The target is arsenate reductase.

Target sequence: MAITIYHNNACSNSRGALALIREAGIEPEIIEYLTNPPTREQLVALIKAAGLTARGAMRDKGELYEQLNLADPSLSDDALIDAMMAHPALINRPFVVTEKGVRLCRPPETVKEIL

Starting minibinder sequence: MLENMSDEELLDELERLLEEAVEKGFKSPAARRRLREIAREVRKRIEDRDKALKALEIFDLIEDADENGNYINNPAVEEFYERAKDKLRELLRR

Predicted structure:
């Protein structure tokens, strides 16, 4: 089974999801999205396949989020996606992709739904 | 007071906060407030807007590291904090 994880090793949810994939006997493709972000088209596809809104895929706290006024409800989905493309730290994690689907694995155990 | 610190003094203040955060995280409002005060001061010192926003990205990742409460001396978080400080020092160079 081919599995991809958009990983941040400093994040416990990301480490937890990776560990669960490995416990299932699978070595995933690891994308360190902070330095190797998805393309805009890939990000849009991840969000849609995970059943999320752009806002649901975004980290919603911190000084960057506040200074960019990203909580403003009038911001379009395209504006939020543009912000995530400009600042990969805004992309919530981990997204995991398998042949069964896509999930944002927060908590990490969510990954079991698509293993 | 932060505005009177040199860049290295400001990074020393951050390091003091990170040493506490490796054990306790940023769940304390006072610790989060202090981190954000440092972030705003660093942002003010960086004239290039893209670099300044990059610094804010780093501060947000610092606050959010190990958010599930697995703080106690996690090597991945400690390594990230060291690299984050190094990157912030680089961004503060003129």
């Amino acid at each position: 089974m081919a599995i991809t994880i958009y990983h941040n090793n400093a994040c416990s949810n990301s480490r937890g999801a990776l560990a669960l994939i490995r416990e299932a006997g699978i070595e995933p493709e690891i994308i360190e999205y902070l330095t190797n972000p998805p393309t805009r088209e890939q990000l849009v596809a991840l969000i849609k396949a995970a059943g999320l809104t752009a806002r649901g895929a975004m980290r919603d706290k911190g000084e960057l989020y506040e200074q960019l006024n990203l909580a403003d409800p009038s911001l379009s989905d395209d504006a939020l996606i543009d912000a995530m493309m400009a600042h990969p730290a805004l992309i919530n994690r981990p997204f995991v992709v398998t042949e069964k689907g896509v999930r944002l694995c927060r908590p990490p155990e969510t990954v079991k739904e698509i293993l | 007071m932060l505005e009177n610190m040199s860049d290295e003094e400001l990074l020393d203040e951050l390091e003091r906060l990170l040493e506490e955060a490796v054990e306790k995280g940023f769940k304390s409002p006072a610790a989060r407030r202090r981190l954000r005060e440092i972030a705003r001061e660093v942002r003010k010192r960086i004239e290039d807007r893209d670099k300044a926003l990059k610094a804010l990205e780093i501060f947000d990742l610092i606050e959010d590291a190990d958010e599930n409460g697995n703080y106690i001396n996690n090597p991945a978080v400690e390594e990230f904090y060291e690299r984050a400080k190094d990157k912030l020092r680089e961004l503060l160079r003129r």

All structures and changes in binding described here come from computational assessment of predicted interfaces, and none is measured.

## Mutant 1: Y71D

For Y71D, the model expects binding to hold at about the level of the parent, the best design so far, which gives way only to a predicted improvement. Tyr71, in a binder loop, has no steady target contact, whereas aspartate forms a salt bridge with target Arg15. Binder Glu67 and Asn68 lose their hydrogen bonds to target Asn13, which may cancel the gain.

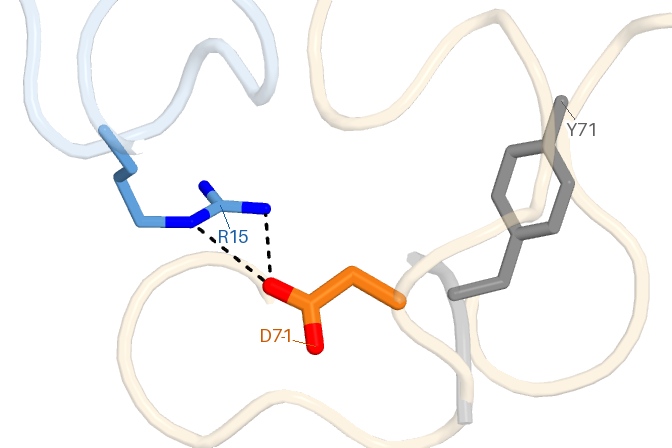
Y71D near target Arg15, with the old binder laid onto the new pose, the old side chain gray, the new one orange and target residues blue. Here and below, any dashes link polar atoms that lie close in one sampled model; some don't hold up in repeat predictions, and the text doesn't count them.

## Mutant 2: D64H

Predicted affinity falls far below the parent's with D64H. Asp64, on binder helix 3, forms salt bridges with target Arg59, Lys61 and Arg93. The mutant cannot be placed reliably on the target, probably because histidine brings bulk and no negative charge to this basic cluster.

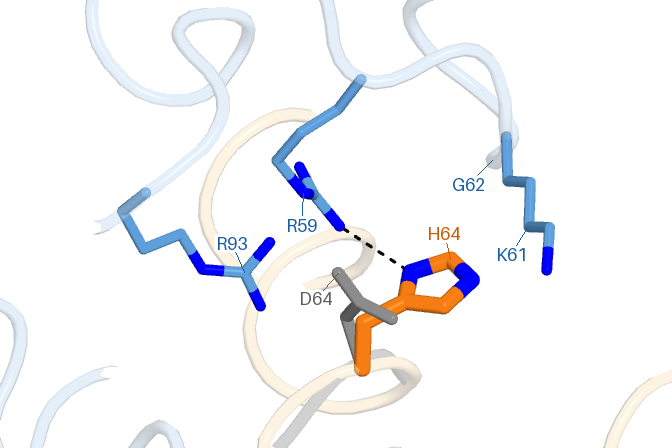
D64H with target Arg59, Lys61, Gly62 and Arg93.

## Mutant 3: A65V

A65V gives a binder predicted to be looser than the parent. Ala65, on binder helix 3, only grazes target Ala10. Valine presses against it and gains a backbone hydrogen bond to target Ser12, but binder Arg36 loses its salt bridge with target Glu66. The larger side chain may shift the binder's seating.

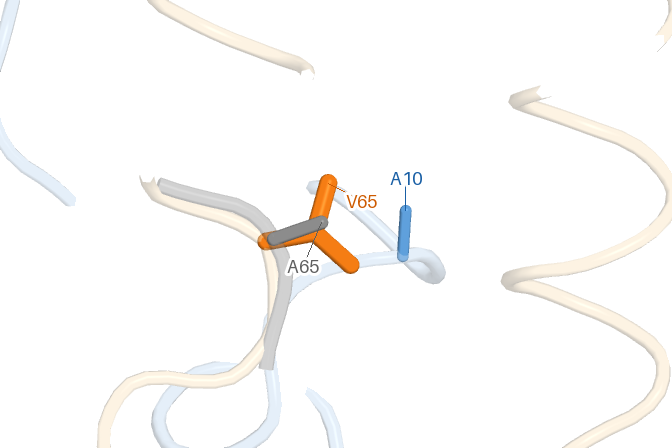
A65V beside target Ala10.

## Mutant 4: E57Q

The model expects E57Q to weaken binding. Glu57, on binder helix 3, rests against target Leu64, His87 and Ala89 and hydrogen-bonds to His87. Glutamine keeps the packing but bonds to the Ala89 backbone instead, suggesting that a carboxylate is the better partner for the histidine.

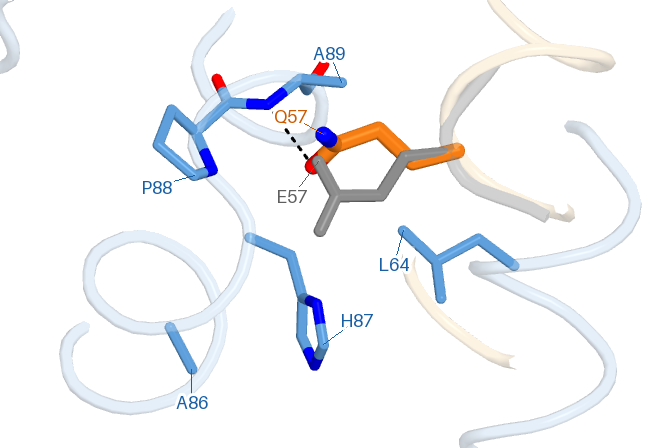
E57Q with target Leu64, His87 and Ala89.

## Mutant 5: R40Y

With R40Y, computed affinity is diminished. Arg40, on binder helix 2, forms a salt bridge with target Glu63, while tyrosine finds no lasting contact. Binder Arg36 also loses its bridge to target Glu66, so this acidic patch appears to need a long, positive side chain opposite it.

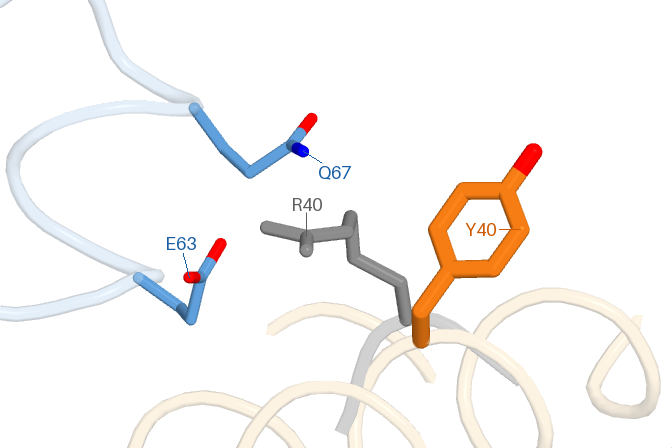
R40Y near target Glu63 and Gln67.

## Mutant 6: F80Y

The F80Y mutant is modelled as a weaker binder than the parent. On binder helix 4, phenylalanine and tyrosine both lie against target Ala10, so the contacts do not explain the decline. The added hydroxyl may be poorly accommodated beside a nonpolar partner.

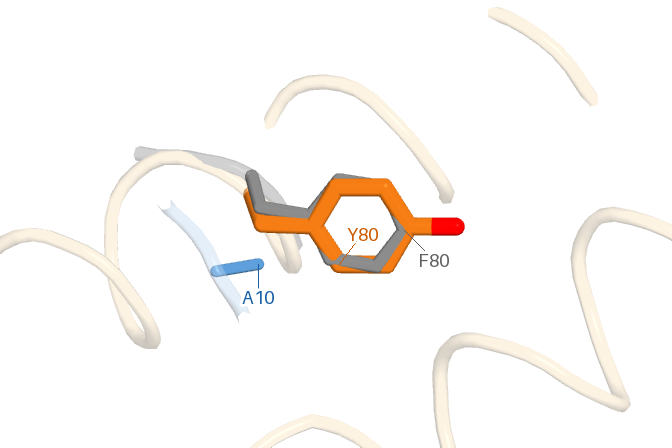
F80Y beside target Ala10.

## Mutant 7: D60Y/D66G/F80H

For D60Y/D66G/F80H, the model expects binding to fall steeply, and it finds no dependable pose. In the parent, binder Asp60 on helix 3 hydrogen-bonds to the backbone of target Glu63 and Leu64, loop residue Asp66 has no steady contact, and Phe80 meets target Ala10. Tyrosine could hardly reproduce the close backbone bonds of aspartate, but the three substitutions cannot be separated.

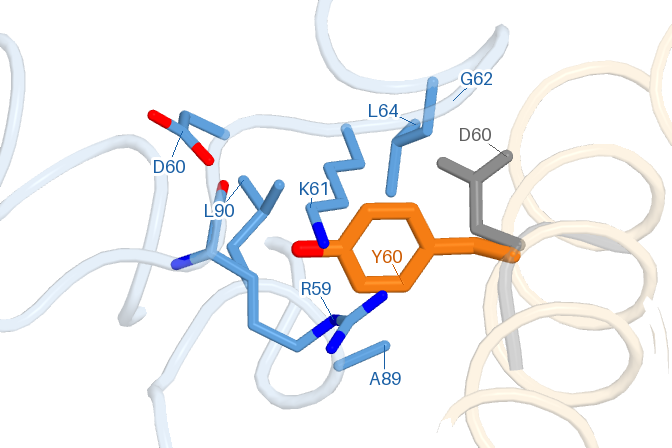
D60Y with target Arg59, Lys61, Gly62 and Leu64.

## Mutant 8: G69P

Predicted affinity improves with G69P, and this mutant becomes the parent. Neither glycine nor proline at this binder loop position makes steady contact with the target. The neighbouring Glu67 and Asn68, however, gain backbone hydrogen bonds to target Ser12, although binder Asp60 and Asp64 give up some packing. Proline restricts the backbone and plausibly holds the loop in a shape suited to binding.

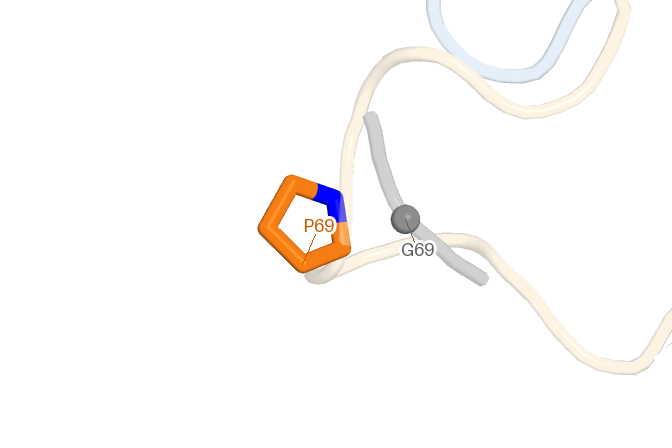
G69P, with no target residue close enough to be drawn.

## Mutant 9: R36I

R36I yields a binder predicted to be far looser than the new parent. Arg36, on binder helix 2, lies against target Glu63, and with isoleucine the pose becomes uncertain. That modest contact hardly accounts for so large an effect, though removing a positive charge near an acidic surface may contribute.

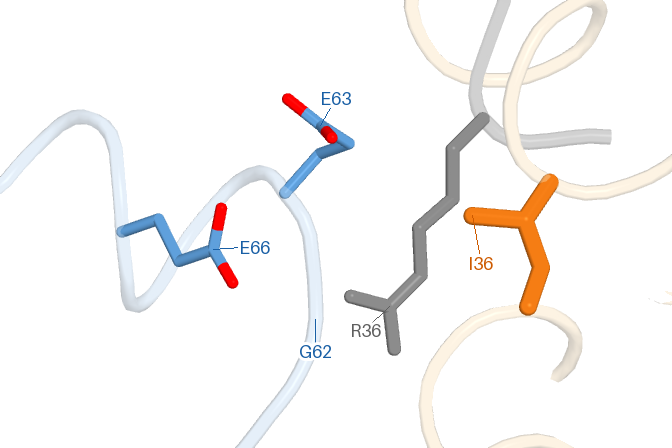
R36I, laid onto the earlier design's pose, with target Gly62, Glu63 and Glu66.

## Mutant 10: L56W

The model expects binding to drop sharply with L56W. Leu56, on binder helix 3, fits against target Glu63, Leu64 and Gln67. The mutant has no trustworthy pose, suggesting that an indole ring is too large for the space between these helices.

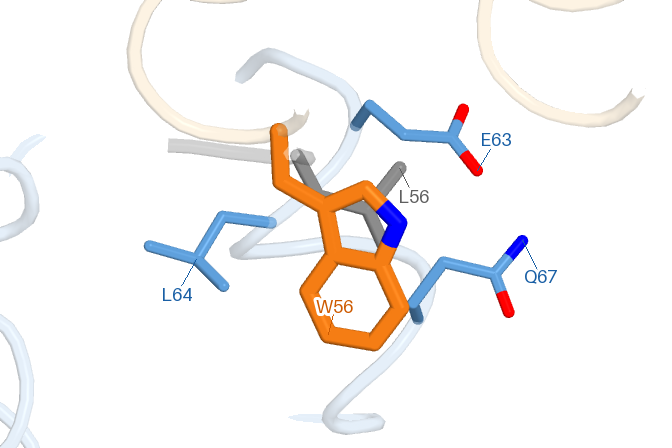
L56W with target Glu63, Leu64 and Gln67.

## Mutant 11: N74Y

Computed affinity is roughly retained with N74Y, and the parent stays. Asn74, on binder helix 4, touches target Arg15, whereas tyrosine has no consistent partner. That contact therefore seems dispensable.

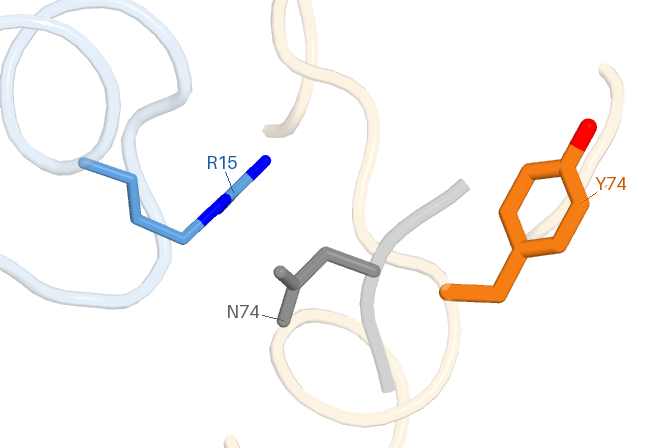
N74Y near target Arg15.

## Mutant 12: A65Y/N68R/F80T

A65Y/N68R/F80T is predicted to bind far more loosely than the parent. Binder position 65 trades its backbone hydrogen bond with target Ser12 for contact with Ala10, which position 80 no longer reaches. Binder Asn68 bonds to target Ser12 and Asn13, whereas arginine brings a like charge close to target Arg15, and binder Asp66 loses the salt bridge it now makes there. Repulsion is plausible, but no single substitution can be blamed.

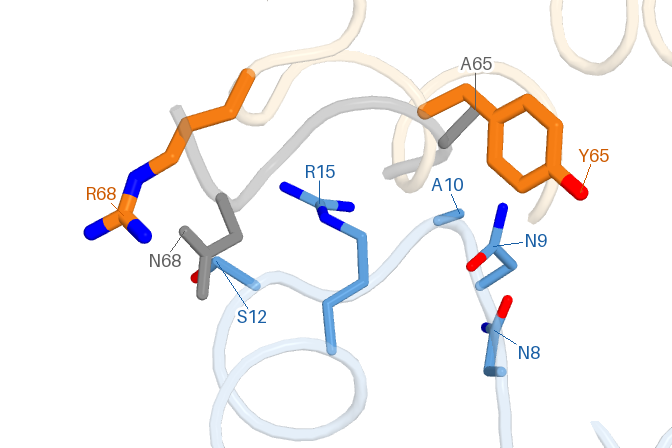
N68R and A65Y with target Ala10, Ser12 and Arg15, the old binder laid onto the new pose.

## Mutant 13: E67K

For E67K, the model expects a large loss of binding. Binder loop residue Glu67 forms salt bridges with target Lys61, Arg93 and Arg106 and a backbone hydrogen bond with Ser12. Lysine loses these and places a positive charge near Lys61. Binder Asn68 and Tyr71 also shed contacts, as though the charge reversal unsettles the whole loop.

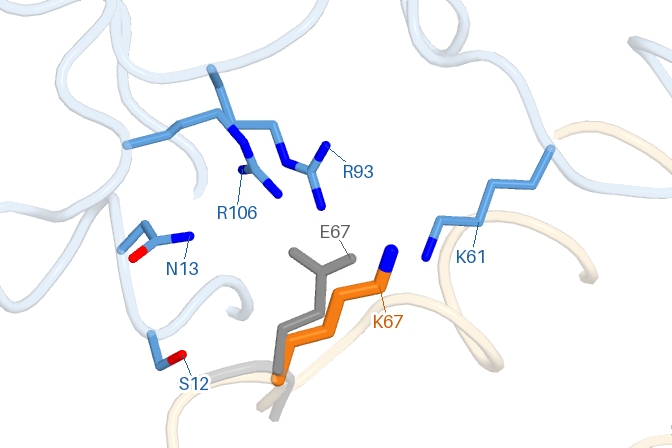
E67K with target Ser12, Lys61, Arg93 and Arg106.

## Mutant 14: E57I

Predicted affinity is diminished by E57I. Isoleucine on binder helix 3 still meets target Leu64 and Ala89 but loses His87, and binder Leu56 and Leu61 lose some packing. Like glutamine, it removes both the charge and the hydrogen bond to His87, and nonpolar contact apparently does not compensate.

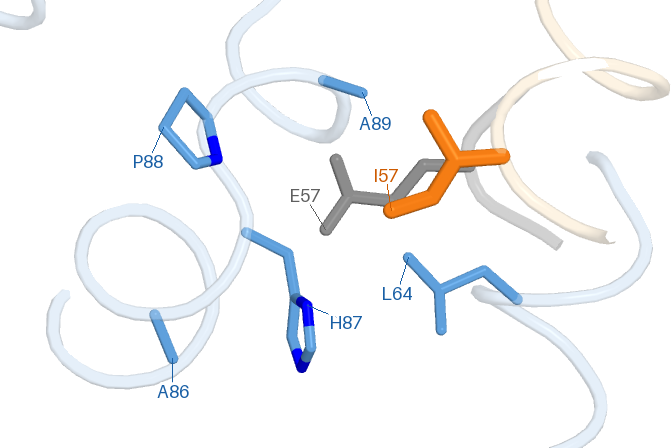
E57I with target Leu64, His87 and Ala89.

## Mutant 15: N74H

N74H gives a binder predicted to be tighter than the parent, which it replaces. Histidine on binder helix 4 gives up the contact with target Arg15, as tyrosine does, and binder Glu67 loses its salt bridge with target Arg93. The contacts offer no explanation for the gain.

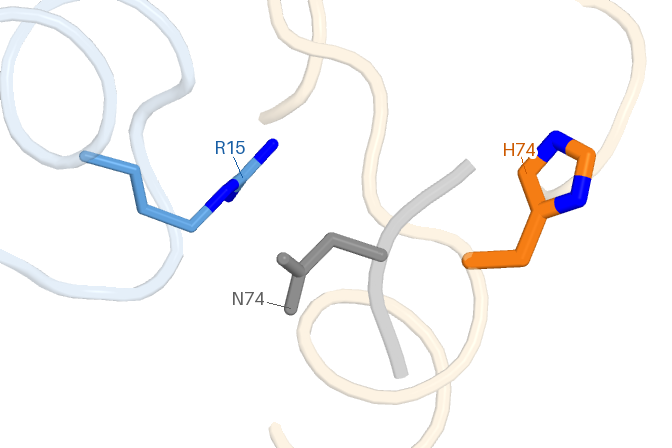
N74H near target Arg15.

## Mutant 16: Y71D

When Y71D is made in this parent, the model expects binding to fall. Binder Tyr71 now rests on target Ser12, Gly16 and Pro108 and hydrogen-bonds to Arg15 and Glu109. Aspartate keeps the Ser12 contact and again pairs with Arg15, but loses the rest, while binder Asp66 loses its own bridge to Arg15. The same substitution probably costs more here because the tyrosine has become part of the interface.

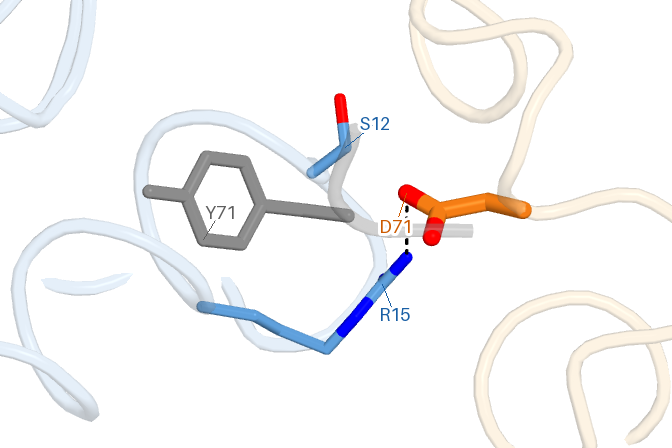
Y71D with target Ser12 and Arg15, the old binder laid onto the new pose.

## Mutant 17: R36N/L61Y/D66E

Computed affinity is greatly diminished with R36N/L61Y/D66E, and the placement of the binder is unreliable. In the parent, binder Arg36 only brushes target Gly62 and Glu63, binder Leu61 on helix 3 nestles against target Leu34 and Ala89, and binder Asp66 pairs with target Arg15. Tyrosine may crowd the nonpolar site, but the other substitutions could also be responsible.

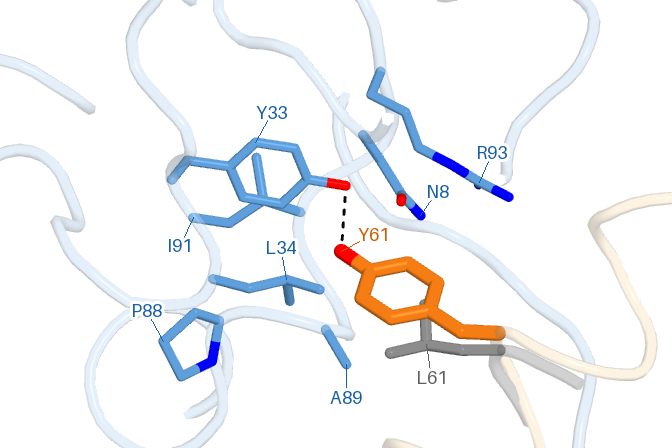
L61Y with target Leu34, Pro88, Ala89 and Arg93.

## Mutant 18: A65Y

A65Y alone is modelled as a looser binder than the parent. Binder Ala65 makes a backbone hydrogen bond with target Ser12, whereas tyrosine holds no steady contact, and binder Glu67 loses its bridge to target Lys61. Together with the valine result, this suggests that the position favors a small side chain.

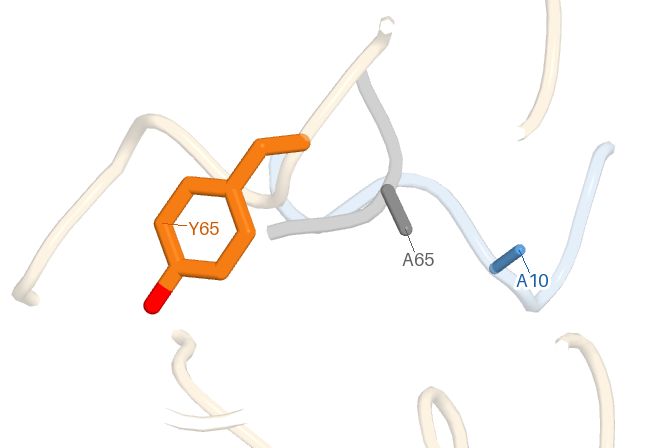
A65Y near target Ala10.

## Mutant 19: K27R/D48N/D66N

For K27R/D48N/D66N, the model expects binding to rise, and all three substitutions are kept. Binder loop positions 27 and 48 make no steady target contact before or after, while Asn66 replaces the salt bridge to target Arg15 with a hydrogen bond. Binder Leu53 and Asp60 gain packing against target Gln67 and Arg59, respectively, but binder Glu57 loses contact with target His87, and binder Glu67 with target Lys61. The gain cannot be assigned to any one substitution.

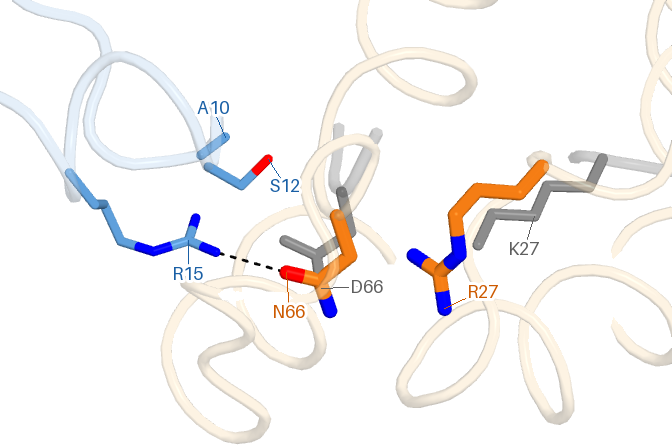
D66N and K27R, with target Ala10, Ser12 and Arg15.

## The resulting design

The best design overall carries K27R/D48N/D66N/G69P/N74H. It is predicted to bind far better than the starting design, and its interface is modelled with confidence.

Final sequence: MLENMSDEELLDELERLLEEAVEKGFRSPAARRRLREIAREVRKRIENRDKALKALEIFDLIEDANENPNYINHPAVEEFYERAKDKLRELLRR

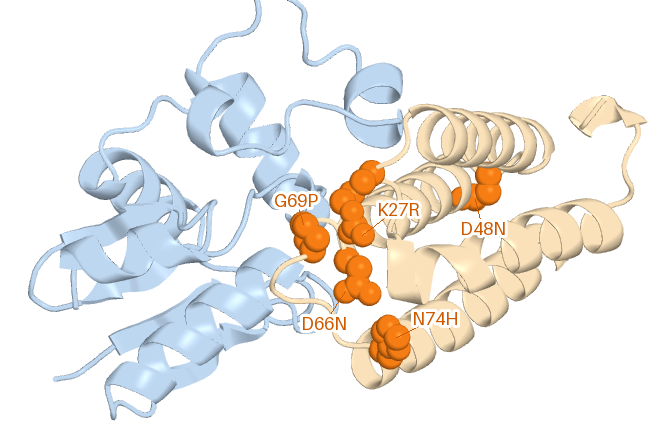
The final complex, with the target pale blue, the binder pale orange and side chains that differ from the start as orange spheres.

The predictions favor acidic residues at binder positions 64 and 67, facing target Arg59, Arg93 and Arg106, and arginines at 36 and 40 near target Glu63. Along helix 3, leucines at 53, 56 and 61 cover target Leu64, Leu34 and Ala89, while Asp60 bonds to the target backbone. Glutamate is preferred at 57, although its hydrogen bond to target His87 does not persist in the final model.

Around target Ala10, Ser12 and Arg15, the predictions favor a small residue at binder position 65, Phe80, and a loop that offers hydrogen bonds through Asn66, Glu67, Asn68 and Tyr71. Pro69 and His74 help without steady target contacts of their own. The changes to avoid are added bulk at 56 or 65, loss of charge at 36, 40, 57 or 64, a positive charge at 67, and trading a well-seated Tyr71 for a salt bridge.